Substitutions at the interface between an antibody Fv and acylphosphatase

The starting design was an antibody Fv of 225 residues, modelled with loops from both its heavy and light chains resting against an acylphosphatase from Apilactobacillus.

Target sequence: MSNKSINVIVKGIVQGVGYRVTVKRIANELNIVGTVQNLKNGNVKIVAAGNSNKIEKFITLIKNNPTPFSKVDDISIESNYQNNNKYSDFKIII

Starting design: VH: QITLKESGPTLVKPTQTLTLTCTFSGFSLSTSNIIVSWIRQPPGKALEWLASIFSYDTKAYNPSLKSRLTVTKDTSKNQVVLTMTNMDPVDTATYYCARTGGDALAYWGQGTLVTVSS VL: DIQMTQSPSSLSTSVGDRVTITCRASQDIEVILAWYQQKPGKAPKLLIYDTILLHSGVASRFSGSGSGTDFTFTISSLQPEDVATYFCQQNLKPLRTFGQGTKLEIK

The two are predicted to dock like this:
């Protein structure tokens, strides 16, 4: 089992619909650390680090409309090796 | 320039159905990060969210009023329509339509006062 | 449902004074709170979102702080044009709820 760190950009109806707090809940359930924030262009940025199998489950959950009114139209994922050991929890940031 | 404007009757009798139209310009409801909402404000009282319509025709309603509310859209006319059944004098309020900018309601119509009276 | 409670309900103070209005949420809303200004006969105007971020064109004398359940709105130096009612609003859940408002007057 290896650790993985990713940067994610989520596009769609993802602001004003409880998406950030739901992403935080999912991250905590999967022992994933990092951040989630709203971007001015209407997208959501996520930084996530954790066990590789848990990161894959996290990606599946956050793209499959995790709130009643969210709709994920597109998701962009990049590996981010510079974020290893940078985070101790998962936070909503501004 | 983003604008919204409410139109409809200003006087409604108890038990009648209210229909309000929000006409907007400067954006389209086909844009995926746009939410249009209906909010009301009784005179001298707090704002109350009624309903929202999202792209792809997803809708959310205030649970306490859900049985009385319908929101629809006509994208070709740049309109969102609110229907509220069984009006009562306690429903007297200024009715606003508003659009999100991010999470918050950044763009508002001027509002329309609807009085419910015999 | 998330209830939003503001304090005080009204406030009278002088031009140049610092104004503080508080808002409490009935449950943790993280930082997902907005502040609006409403003048008589007008629609609300967005001032602050995500607790601290100024909406475009909003004067820098307006600021916000807080997290979780306790939030504060501040006007650093009251101006005559700031006479209005101010509302907080949670944006955590699609069922948006507003504080009951704080009426600000100059004396």
């Amino acid at each position: 089992m290896s650790n993985k760190s990713i940067n994610v950009i989520v596009k769609g109806i993802v602001q004003g619909v409880g998406y950030r707090v739901t992403v935080k809940r999912i991250a905590n359930e999967l022992n994933i650390v990092g951040t989630v924030q709203n971007l001015k262009n209407g997208n959501v940025k996520i930084v996530a680090a954790g066990n590789s199998n848990k990161i894959e489950k996290f990606i599946t959950l956050i793209k499959n409309n995790p709130t009643p009114f969210s709709k994920v139209d597109d998701i962009s994922i990049e590996s981010n090796y510079q974020n290893n050991n940078k985070y101790s929890d998962f936070k909503i940031i501004i | 320039q983003i604008t919204l404007k409410e139109s409809g009757p200003t006087l409604v009798k108890p038990t009648q159905t209210l229909t309000l139209t929000c006409t907007f310009s400067g954006f389209s409801l086909s844009t995926s990060n746009i939410i249009v909402s209906w909010i009301r404000q009784p005179p001298g009282k707090a704002l109350e969210w009624l309903a929202s319509i999202f792209s792809y025709d997803t809708k959310a309603y205030n649970p306490s009023l859900k049985s009385r509310l319908t929101v629809t859209k006509d994208t070709s006319k740049n309109q969102v329509v609110l229907t509220m059944t069984n009006m009562d004098p306690v429903d007297t309020a200024t009715y606003y339509c508003a659009r999100t900018g991010g999470d918050a309601l950044a763009y508002w119509g001027q509002g329309t006062l609807v009085t419910v009276s015999s | 449902d998330i209830q939003m409670t503001q304090s005080p309900s009204s406030l009278s103070t002088s031009v140049g004074d610092r104004v503080t209005i508080t808002c409490r949420a009935s449950q943790d809303i993280e930082v997902i709170l907005a502040w609006y200004q409403q003048k008589p006969g007008k629609a609300p105007k967005l001032l602050i979102y995500d607790t601290i971020l100024l909406h475009s064109g909003v004067a820098s004398r307006f600021s916000g702080s807080g997290s979780g359940t306790d939030f504060t709105f501040t006007i650093s130096s009251l101006q005559p044009e700031d006479v209005a009612t101010y509302f907080c609003q949670q944006n955590l859940k699609p069922l948006r709820t507003f504080g009951q408002g704080t009426k600000l007057e100059i004396k």

Residues were numbered sequentially along each chain, not by an antibody convention. Heavy F54, T58 and A60 in CDR-H2 gathered around target F69, together with light P94. Heavy D103 and light D50 formed salt bridges with target R20, while light E30 paired with target K24. Heavy D103, light R96 and light L92 hydrogen-bonded to the backbone of the target loop from G16 to G18, and light V31, I52 and L53 lay against target I94. All structures and effects described here came from computation, not from experimental measurement.

Each variant was made from, and compared with, the best design so far, called the template. The first carried light L53->R, which was predicted to leave binding about the same. Arginine kept the leucine's contact with target I94 and added a hydrogen bond to its backbone. The extra bond from CDR-L2 brought no evident benefit, and the leucine was retained.

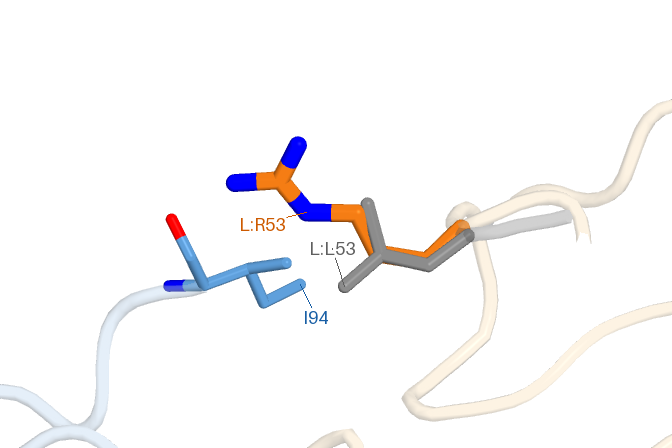
Light L53->R beside target I94, with the old side chain in gray, the new one in orange and the target in blue. These views use one predicted model apiece and draw its polar contacts as dashes; a bond that most other predictions lack is treated as absent in the text.

Heavy Y56->K combined with light R96->Y gave a predicted gain. The heavy-chain tyrosine had rested against target K71, whereas the lysine found no steady partner. In CDR-L3, the new tyrosine preserved the arginine's hydrogen bond to the target G16 backbone and also pressed against that glycine, although heavy D103 lost its own bond there. Glycine leaves its backbone accessible to a flat ring, which may have helped, but neither substitution was tested alone. Both entered the template.

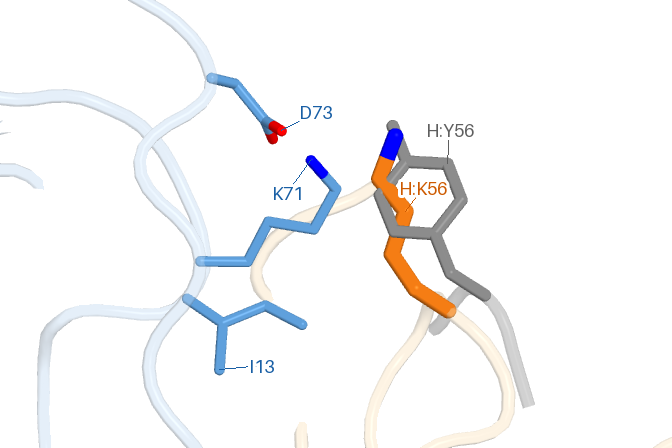
Heavy Y56->K with target I13, K71 and D73.

A variant with heavy A60->M, light I32->Y and light Y96->H was predicted to weaken binding. Methionine touched target F69 as alanine had, and light Y32 added hydrogen bonds to the backbone of target R20 and V21. Histidine, however, lost the tyrosine's hold on target G16, and heavy S32 lost a hydrogen bond to target D73. The new bonds evidently did not ensure a better interface, and the set was discarded without a single cause emerging.

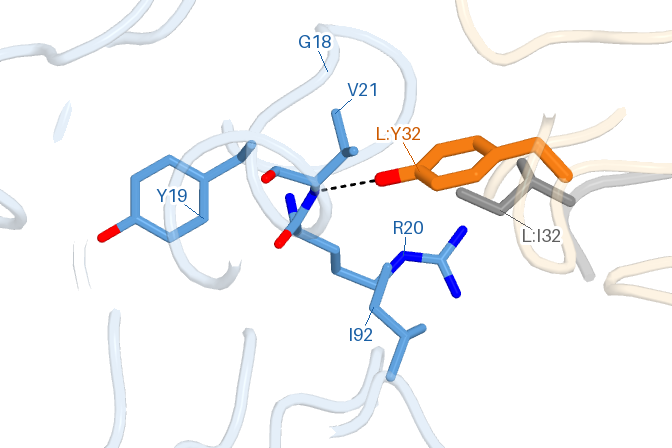
Light I32->Y among target G18, Y19, R20, V21 and I92.

Heavy K56->Y, heavy A60->L and light K93->E together produced a predicted loss. The restored tyrosine reached target I13 and hydrogen-bonded to target D73, while light position 93 stayed peripheral. Leucine maintained contact with target F69, but heavy F54 and T58 both lost theirs. A larger residue at heavy position 60 may crowd its neighbours around that ring, a reading compatible with the methionine variant too. The template was unchanged.

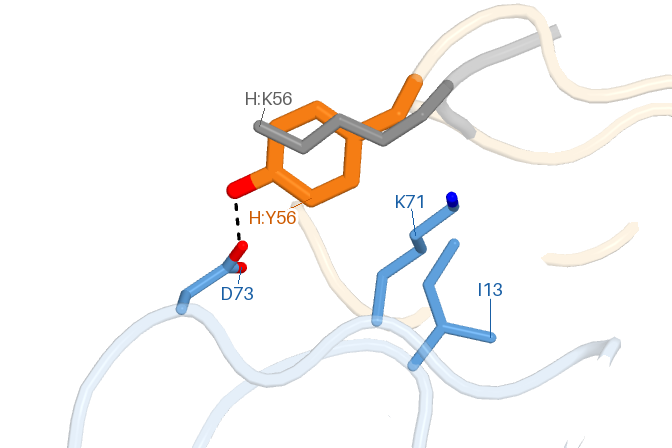
Heavy K56->Y near target I13, K71 and D73.

On its own, light P94->R was predicted to be damaging. Arginine still reached target F69, but nearby light L92 and Y96 lost their hydrogen bonds to the backbone of target G18 and G16, respectively. A long, charged side chain in place of compact proline probably disturbed the seating of CDR-L3 beside this hydrophobic patch. Proline stayed in the template.

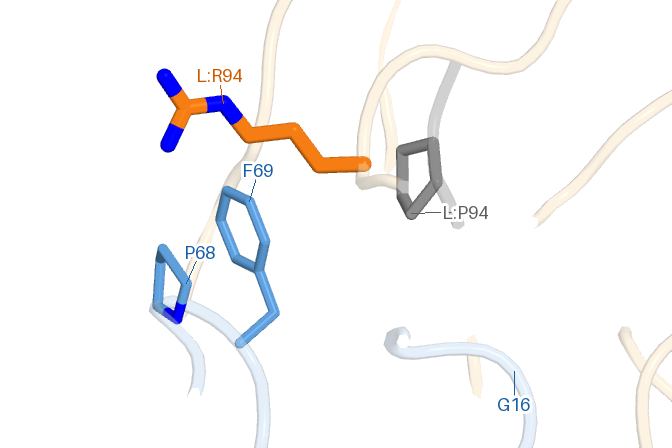
Light P94->R with target G16, P68 and F69.

The combination of heavy T58->K, light E30->D and light V31->I was predicted to strengthen binding. Lysine lay against target F69, as threonine had, and also hydrogen-bonded to the backbone of target P68, a dual role suited to its hydrocarbon stem and amino tip. In CDR-L1, the shorter aspartate preserved the salt bridge with target K24, and isoleucine met target I92 where valine had met I94. Heavy D103 also regained its bond to target G16. The credit could not be divided, and all three substitutions were carried forward.

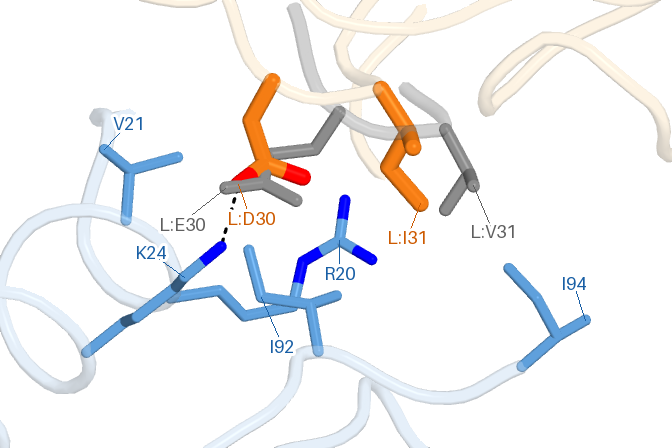
Light E30->D and V31->I with target R20, V21, K24, I92 and I94.

A large predicted loss followed when heavy K59->A, heavy G102->T and light D30->W were combined. Both heavy-chain positions only grazed the target before and after. Tryptophan retained the aspartate's contact with target V21 but could not replace its salt bridge with target K24. Removal of that charge pair was a plausible cause, although replacing a flexible glycine in CDR-H3 may also have been costly. None was kept.

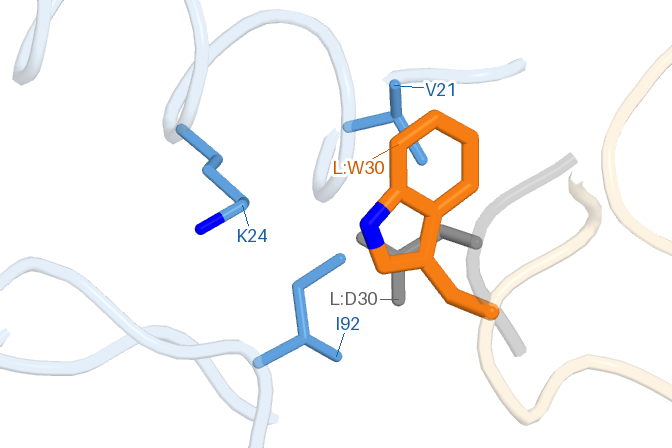
Light D30->W beside target V21, K24 and I92.

Heavy N33->G, I34->A and F54->Y were predicted to be tolerated, with no clear change in binding. The two CDR-H1 positions had little or no contact with the target in either form. Tyrosine covered target V17 and F69 just as phenylalanine had, suggesting that either aromatic ring could serve. Light L92 lost its backbone hydrogen bond to target G18 without an apparent net cost. The template stayed as it was.

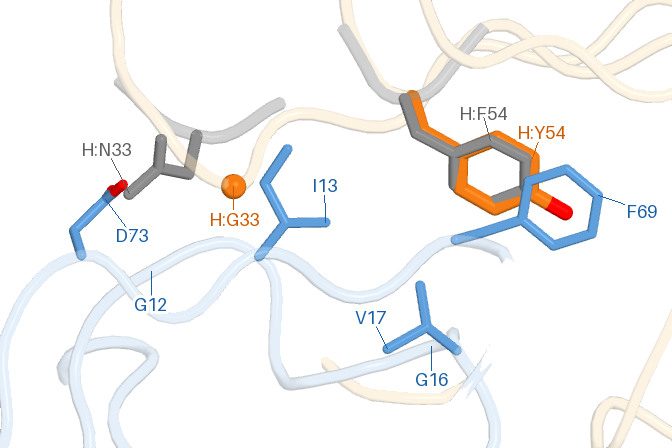
Heavy F54->Y and N33->G with target G12, I13, G16, V17, F69 and D73.

The variant bearing light T51->A, L92->V and Y96->L was predicted to be advantageous. Light position 51 made no lasting contact before or after. Valine kept the contact with target V21 and the hydrogen bond to target G18, which ran between backbones and so did not require leucine. Light L96 gave up the tyrosine's bond to target G16, showing that this bond was dispensable in this setting. The contacts did not explain the gain, but all three substitutions joined the template.

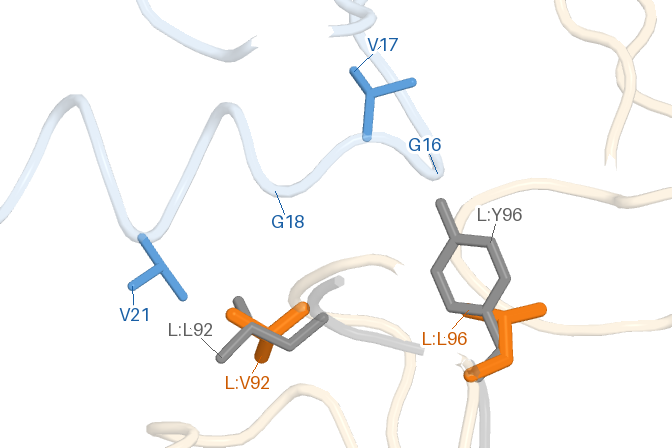
Light L92->V and Y96->L with target G16, V17, G18 and V21.

With heavy N33->G, heavy F54->N and light N91->S, binding was predicted to weaken greatly. Heavy N54 touched target I13 and F69 but no longer covered V17, and light S91 only brushed target G16, against which the asparagine had rested. Light P94 also lost contact with target F69. Because the peripheral heavy G33 had appeared in a tolerated variant, suspicion fell on the missing aromatic ring or the smaller residue at light position 91. The variant was set aside.

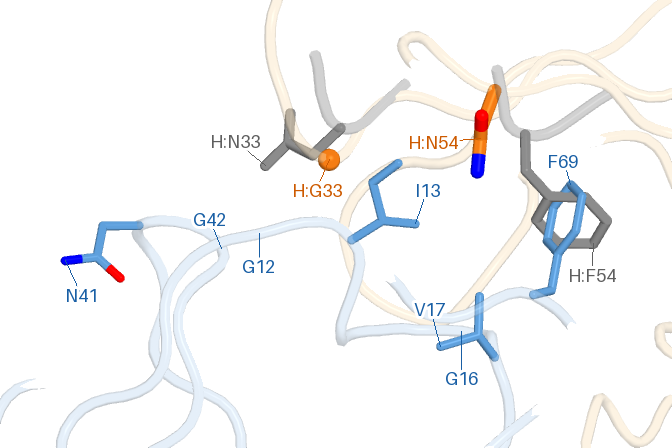
Heavy F54->N and N33->G with target G12, I13, G16, V17, N41, G42 and F69.

Pairing heavy G102->P with light I32->L was predicted to be severely damaging. The contacts offered little explanation: leucine sat closer to target V21 than isoleucine had, and proline remained at the fringe, although heavy I35 lost contact with target I13. Both variants that replaced heavy G102 fared much worse, so CDR-H3 may need the backbone freedom of glycine there. Neither substitution was adopted.

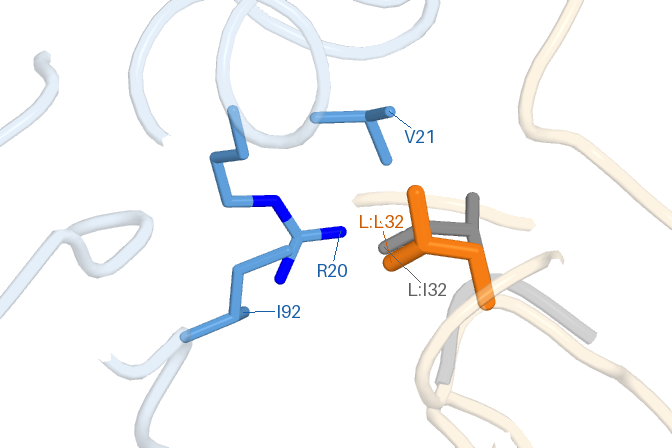
Light I32->L near target R20, V21 and I92.

Heavy K58->T and light I31->V, both returns to starting residues, brought a predicted loss. Threonine lacked the lysine's hydrogen bond to target P68 and scarcely reached target F69. Valine, one carbon smaller than isoleucine, drew back from target I92 and I94. Reach seemed useful at one or both sites, and the template kept the longer side chains.

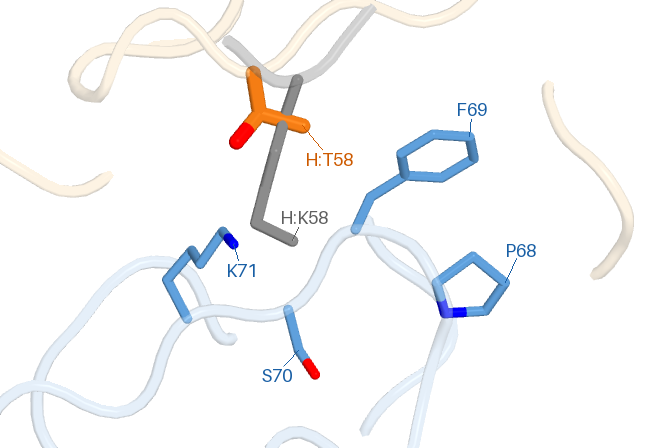
Heavy K58->T alongside target P68, F69, S70 and K71.

When light D30->N accompanied light I31->V, the predicted loss was large. Asparagine still touched target I92 but formed no salt bridge with target K24, and valine again made only slight contact with target I92 and I94. Asparagine resembles aspartate in shape while lacking its charge, so this result, like the tryptophan variant, pointed to a need for an acid at light position 30. The valine's share could not be separated, and both were dropped.

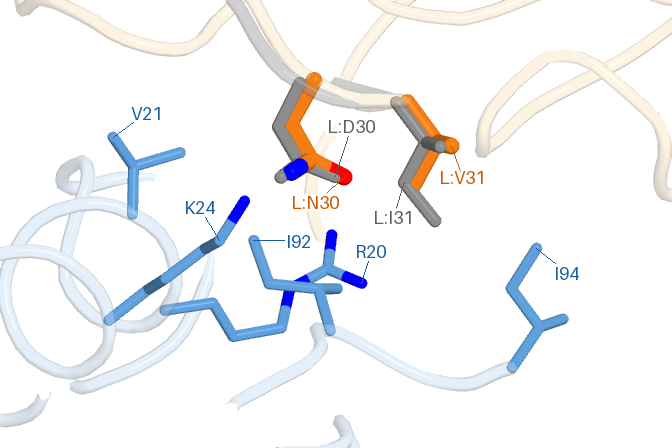
Light D30->N and I31->V with target R20, V21, K24, I92 and I94.

Heavy S32->Q, heavy D103->L and light I32->Q were predicted to weaken binding sharply. The heavy and light glutamines gained contact with target G12 and R20, respectively. Leucine rested against target N38 but lost the aspartate's salt bridge with target R20 and its hydrogen bond to target G16. A new salt bridge between heavy K56 and target D73 apparently could not compensate, and the template was retained.

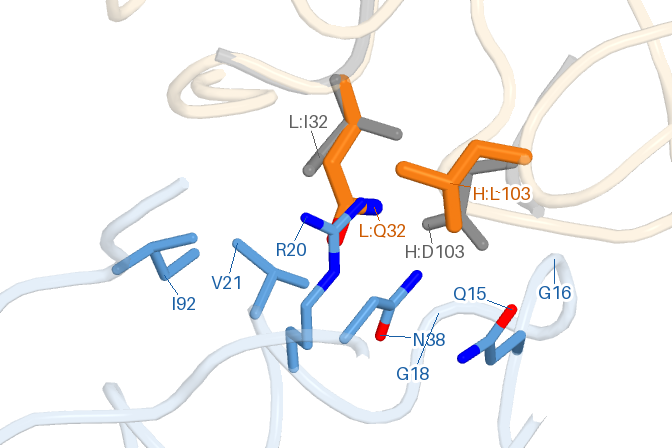
Heavy D103->L and light I32->Q with target Q15, G16, G18, R20, V21, N38 and I92.

The single substitution heavy D103->H caused a large predicted loss. Histidine made no stable contact where aspartate had engaged both target R20 and the G16 backbone. Here the effect belonged to one position, which seemed to require a small carboxylate able to pair with arginine while accepting a hydrogen bond. Aspartate remained.

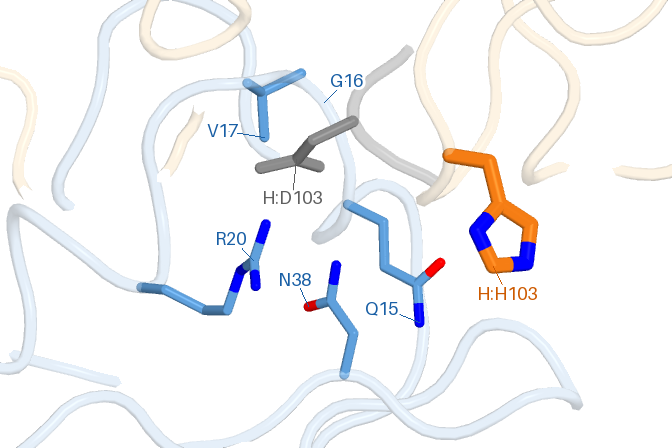
Heavy D103->H among target Q15, G16, V17, R20 and N38.

Light P94->A, also made alone, was predicted to be advantageous. Proline had touched target F69 in the template, whereas alanine touched both V17 and F69. Considered with the arginine variant, this suggested a site suited to a small nonpolar side chain, perhaps fitting more closely without the constraint of the proline ring. Alanine was carried forward.

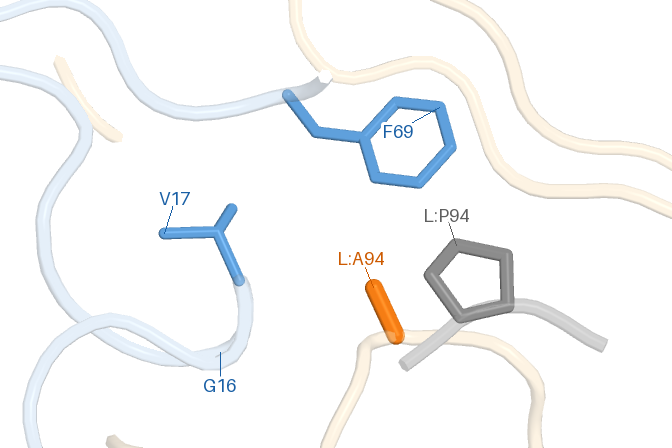
Light P94->A beside target G16, V17 and F69.

This variant was the best design overall and was predicted to bind far better than the start. It carried heavy Y56->K and T58->K, with light E30->D, V31->I, T51->A, L92->V, P94->A and R96->L.

Final design: VH: QITLKESGPTLVKPTQTLTLTCTFSGFSLSTSNIIVSWIRQPPGKALEWLASIFSKDKKAYNPSLKSRLTVTKDTSKNQVVLTMTNMDPVDTATYYCARTGGDALAYWGQGTLVTVSS VL: DIQMTQSPSSLSTSVGDRVTITCRASQDIDIILAWYQQKPGKAPKLLIYDAILLHSGVASRFSGSGSGTDFTFTISSLQPEDVATYFCQQNVKALLTFGQGTKLEIK

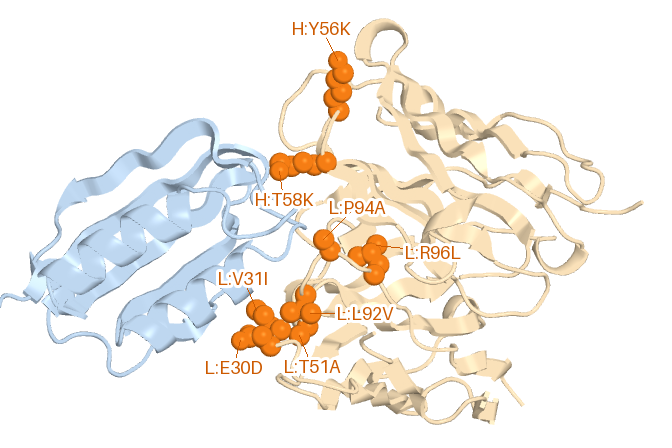
The final complex, with the target in pale blue, the binder in pale orange and side chains that differ from the start as orange spheres.

For this target, the predictions favored acidic residues facing the basic helix: heavy D103 and light D50 opposite target R20, and light D30 opposite target K24. The evidence was most direct for heavy D103, while light D50 was never varied. Around target V17, P68 and F69, they favored an aromatic ring at heavy 54, lysine at heavy 58, and alanine at heavy 60 and light 94. Aliphatic side chains at light 31, 32, 52 and 92 covered target V21, I92 and I94. The predictions argued against removing the acids or placing a long, charged residue at light 94 and, less certainly, against enlarging heavy A60, shortening light I31, removing the ring at heavy 54 or replacing heavy G102.